Side-chain changes in a minibinder for a cupin domain-containing protein

A loop proline, flanked by an aspartate and a glycine, marked the binding site on this target, a cupin domain-containing protein from the Terrabacteria group. The site also took in nearby strands, loops and helices. All structures and binding outcomes described here came from computation, not measurement.

Target sequence: MSLIRADPLLGRTVGRADGAFLVAEWTDPGTSTGFIAVPHRHLRDDEIWYVLEGVLRIRRGEEEVEAAAGTAVLGPAGVPHTFWNPASRPARYLVIMSPGTLRLIEEYHAAPDRSDERLRELFRRYDCEYLPDLWAT

Starting binder, 81 residues: MSTKLSEELKKLMREFIKTLKEIKDGGILVSLKMLGYFQRVFLTIYDIYDEIEKEYGGVEEEVEELYREAQKELSKYYPGN

The binder's second and third helices surrounded that proline, target Pro29, while its C-terminal tail reached target Tyr108 and His109.

The L35Q and F42I variant was predicted to bind far worse than the start. In the second helix, Phe42 had rested on target Pro29 and Pro90, and Leu35 had grazed target His109. The variant could not be placed reliably. Losing an aromatic face against the prolines may have hurt, but neither change was tested alone.

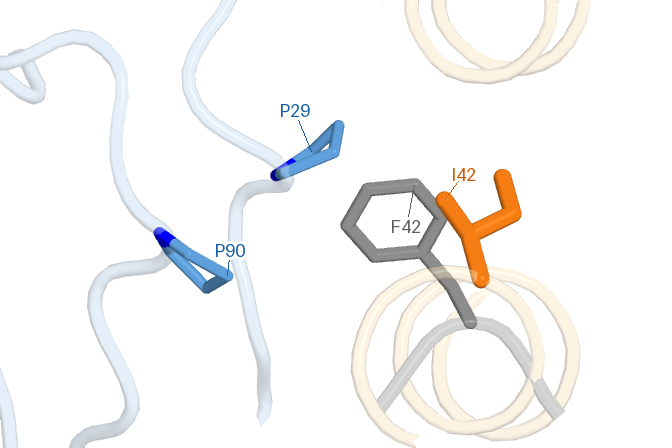
F42I overlaid on the earlier pose beside target Pro29 and Pro90, with the old side chain gray, the new one orange and target residues blue. In every panel, a dashed line is a polar contact in that particular model; the discussion ignores those that don't recur across predictions.

Predicted binding went down sharply with Q71F and N81I, again leaving no dependable model of the complex. Gln71, in the third helix, had hydrogen-bonded to the backbone of target Pro29, Gly30 and Ser88, which a phenylalanine side chain cannot do. That seemed the likelier cause, since the terminal Asn81 had only brushed target Ile36.

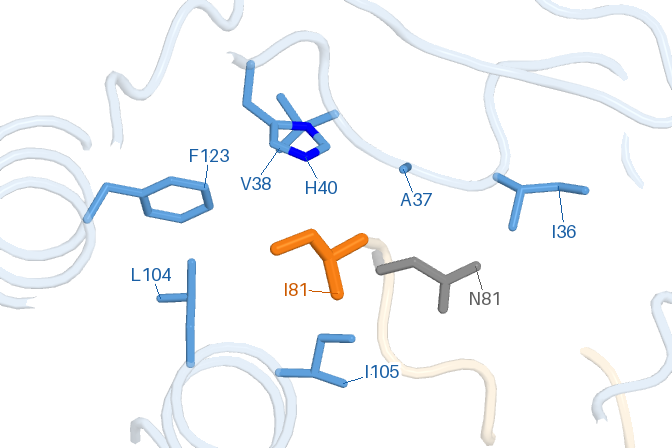
N81I with target Ile36, Ala37, Val38 and His40.

With Y78R, modelled binding improved greatly, making this the best design so far. In the tail, Tyr78 had lain against target Asp28 and Pro29 and bonded to the Thr27 backbone. Arginine instead formed a salt bridge with Asp28, bonded to the Thr33 and Gly34 backbone and touched Ile36, apparently suiting a loop that offered both negative charge and carbonyls. Binder Gly80 and Asn81 also gained hydrogen bonds, while Pro79 left target Tyr108 and His109.

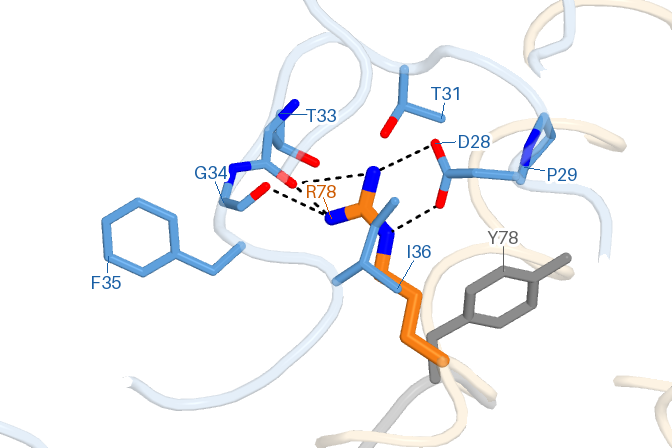
Y78R with target Asp28, Thr33, Gly34 and Ile36.

Q71N and R78G, applied to this Arg78 design, yielded a far looser predicted binder. Glycine gave up the arginine's salt bridge and hydrogen bonds, and the shorter Asn71 kept the bond to target Pro29 but missed Gly30 and Ser88. Bonds at the tail's end went too. Either change could have been responsible.

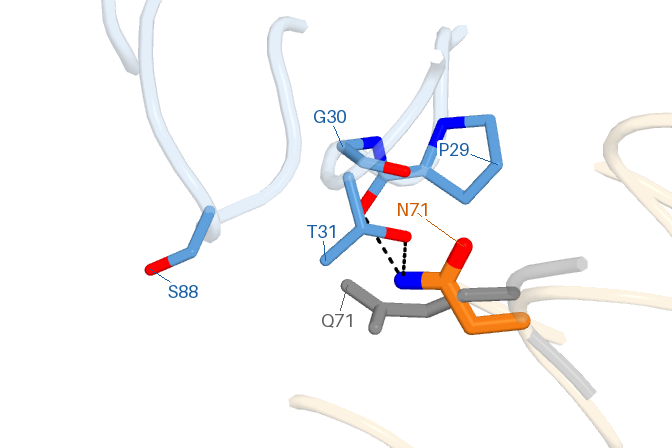
Q71N with target Pro29, Gly30, Thr31 and Ser88.

The Q39L and R78E variant was expected to bind far worse, and its position on the target was uncertain. Leucine could not replace the hydrogen bond from Gln39, in the second helix, to the target's Thr27 backbone. Glutamate would have brought a like charge toward target Asp28. Both were plausible costs.

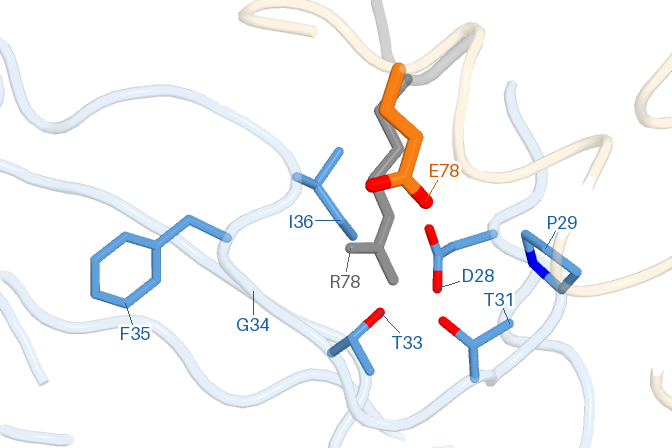
R78E overlaid on the earlier pose, with target Asp28, Thr33, Gly34 and Ile36.

Computed binding fell steeply with S75A and R78Y. Tyrosine resumed its starting contacts, sacrificing the salt bridge, and the tail lost bonds to target Phe35, Ile36 and Val38. Ala75, in the third helix, only skimmed target Thr31, where serine had packed. The earlier gain from Y78R alone pointed to its reversal as the main cause.

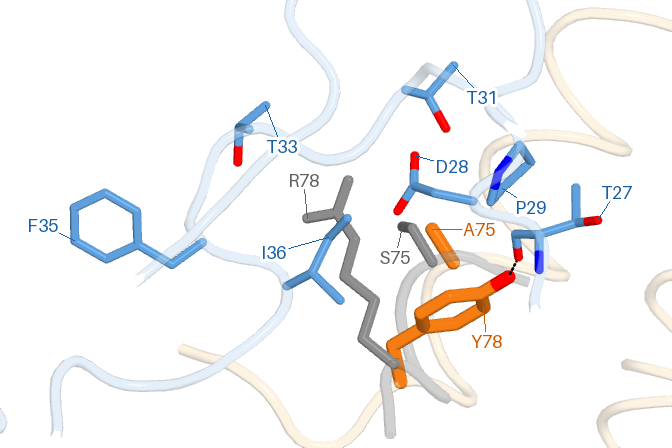
R78Y and S75A with target Thr27, Asp28, Pro29 and Thr31.

With N81G, predicted binding held steady. The binder's last residue traded hydrogen bonds to target Phe35 and Arg114 for one from its backbone to target His40, suggesting that its side chain was dispensable here. The change was not kept.

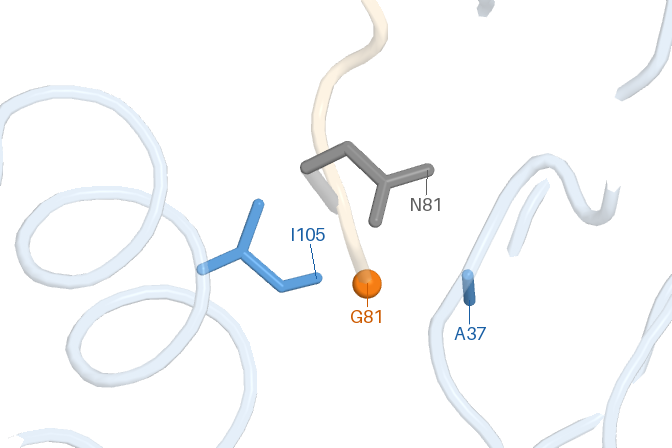
N81G, with the old binder overlaid on the new pose, near target Ala37 and Ile105.

S75T yielded a binder computed to be about equivalent to the best design so far. Threonine leaned on target Pro29 where serine had met Thr31, seemingly an even exchange of small contacts. Ser75 stayed.

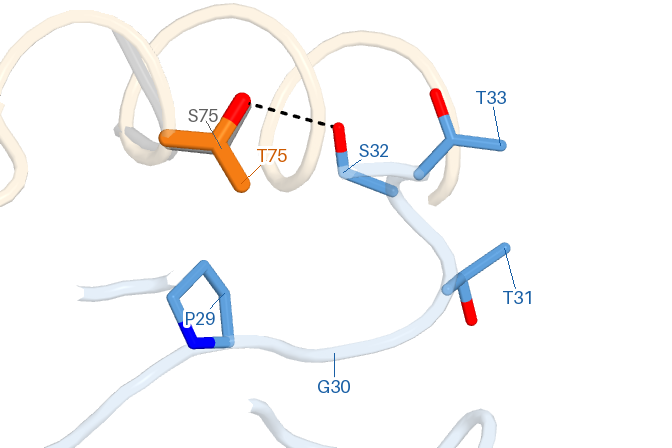
S75T with target Pro29, Gly30 and Thr31.

The Y46F and P79I variant was predicted to bind about equally well and was set aside. Phe46, in the second helix, still covered target Arg89 and Pro90 without the hydroxyl, and Ile79 met target Trp26 and Ile36 as proline had. The tail lost hydrogen bonds to target Phe35 and Val38 at no evident net cost.

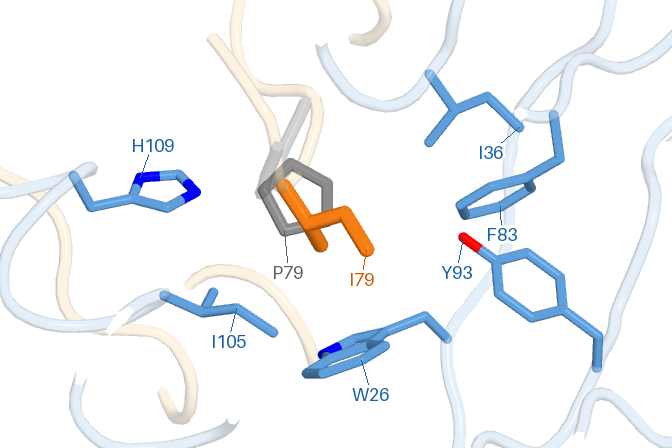
P79I with target Trp26, Ile36, Ile105 and His109.

Modelled binding dropped a long way with Q39E and L74H. The contacts did not explain it: Glu39 kept those with target Trp26 and Thr27, and His74, in the third helix, sat on target Pro29 as leucine had. Partly burying a charge or a polar ring may have been costly.

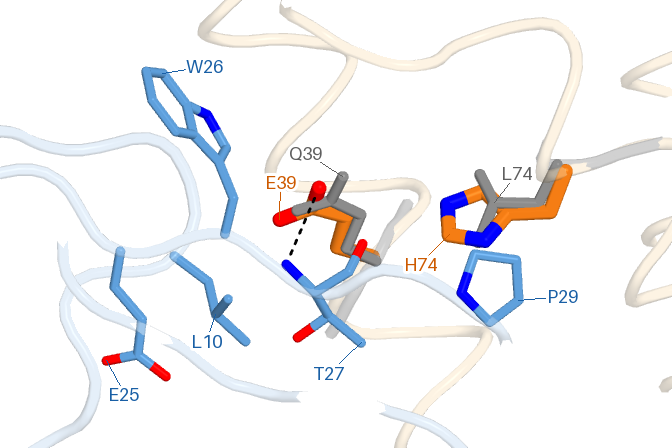
Q39E and L74H with target Glu25, Trp26, Thr27 and Pro29.

With L43Y, predicted binding weakened. This second-helix position kept its contacts with target Thr27, Pro90 and Arg92 and even added a hydrogen bond to Glu53, so the contacts offered no clear reason. The larger ring perhaps fitted less comfortably against the strands.

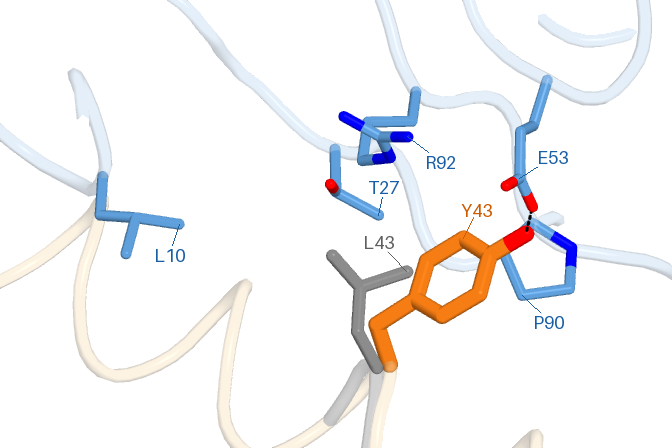
L43Y with target Thr27, Glu53, Pro90 and Arg92.

F42M yielded a looser binder in the model. Phenylalanine had spanned target Pro29 and Pro90, whereas methionine reached only Pro29. A flat ring probably suited the paired prolines better than a flexible chain, and a hydrogen bond gained between binder Arg40 and the target's Leu10 backbone did not compensate.

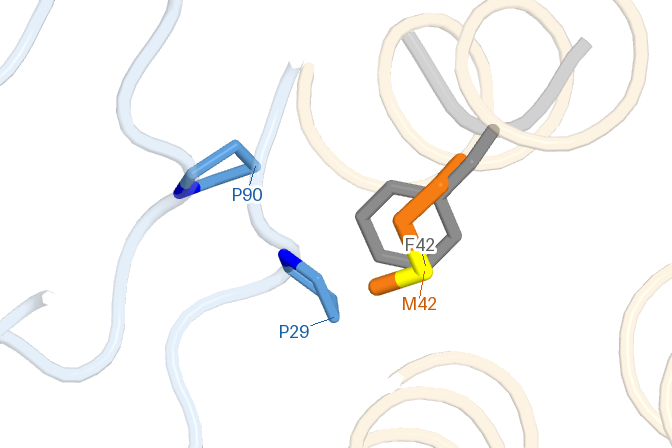
F42M with target Pro29 and Pro90.

The Q71L variant was computed to bind worse. Leucine lay along target Pro29, Gly30 and Thr31 but made none of glutamine's hydrogen bonds. This stretch of target backbone appeared to need a polar partner more than a greasy one.

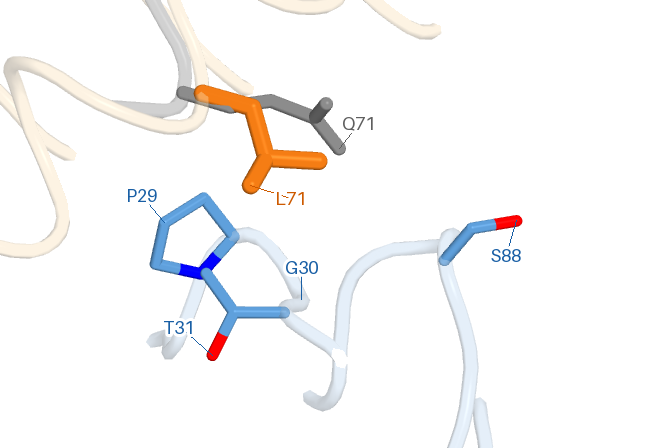
Q71L with target Pro29, Gly30, Thr31 and Ser88.

Predicted binding went up with Y46F and G80F, and both joined Arg78 in the best design so far. Gly80 had offered only backbone hydrogen bonds, to target Ile36 and Val38. Phe80 kept the Val38 bond and set its ring among target Ala37, His40, Leu104, Ile105, Tyr108 and Phe123. Binder Pro79 gained a bond to target His109, while binder Asn81 settled against target Ala37 and Val38 and released Arg114. Since Phe46 kept the tyrosine's contacts, filling the largely hydrophobic pocket was the likelier source of the gain, though G80F was never tested alone.

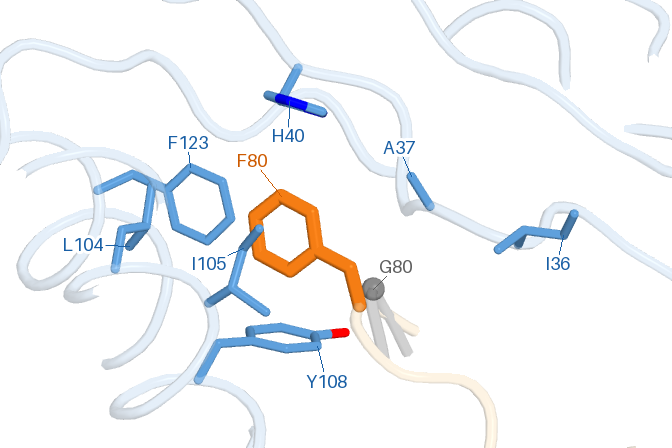
G80F with target Ala37, His40, Leu104, Ile105, Tyr108 and Phe123.

With V30N and L32S, expected binding weakened. Leu32, in the second helix, had covered Ile105, Glu106 and His109 on a target helix, but the small, polar serine only grazed target Gly11. In the preceding binder loop, position 30 lost a faint touch on His109, so the leucine probably mattered more. Binder Leu29 and Ser75 also lost their packing.

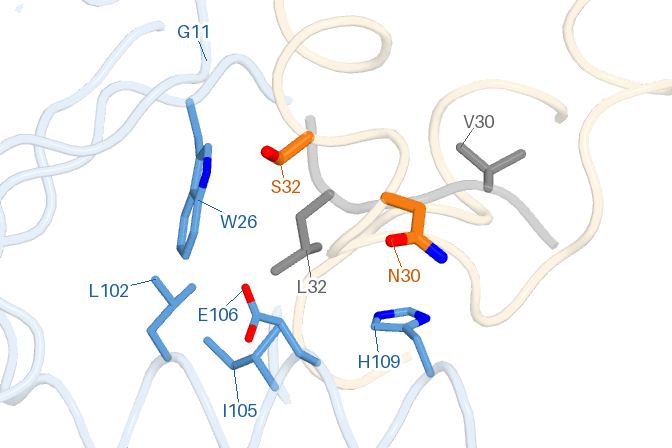
L32S and V30N with target Gly11, Ile105, Glu106 and His109.

S31H and F80V yielded a looser predicted binder. Loop position 31 made no lasting target contact before or after. Val80 reached only target Phe123 and lost the backbone bond to Val38, and binder Asn81 slipped off target Ala37 and Val38. Valine was probably too small for the pocket, although an effect of the histidine could not be excluded.

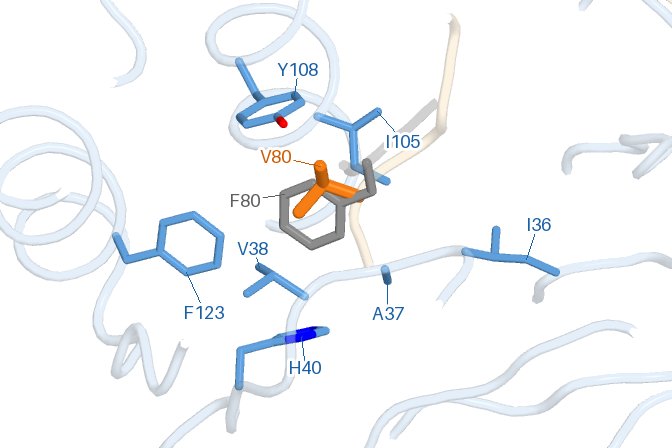
F80V with target Ala37, Val38, His40, Tyr108 and Phe123.

The best design overall carried Y46F, Y78R and G80F. It was predicted to bind far better than the start, with a confidently modelled interface.

Final sequence: MSTKLSEELKKLMREFIKTLKEIKDGGILVSLKMLGYFQRVFLTIFDIYDEIEKEYGGVEEEVEELYREAQKELSKYRPFN

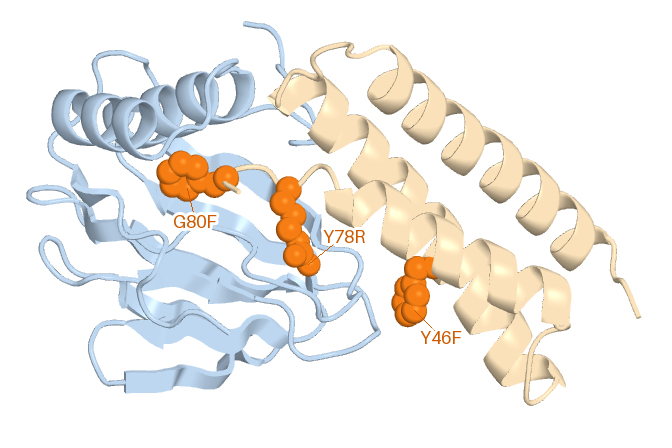
The final complex, with the target pale blue, the binder pale orange and the Y46F, Y78R and G80F side chains as orange spheres.

The predictions favored a binder tail with arginine at 78, pairing with target Asp28 and the nearby loop backbone, and probably a large aromatic at 80, filling the pocket by target Ile105, Tyr108 and Phe123. On the binder's helices, they favored glutamine at 71 to bond with the backbone around target Pro29, phenylalanine at 42 across the two prolines, and leucine over tyrosine at 43. Less certainly, because the evidence came from paired changes, they favored leucines at 32 and 74 and a neutral glutamine at 39. Binder positions 46, 75, 79 and 81 tolerated some variation. The predictions went against giving up the arginine, replacing a backbone-bonding glutamine with a hydrophobic residue, and making the main hydrophobic side chains smaller or more polar.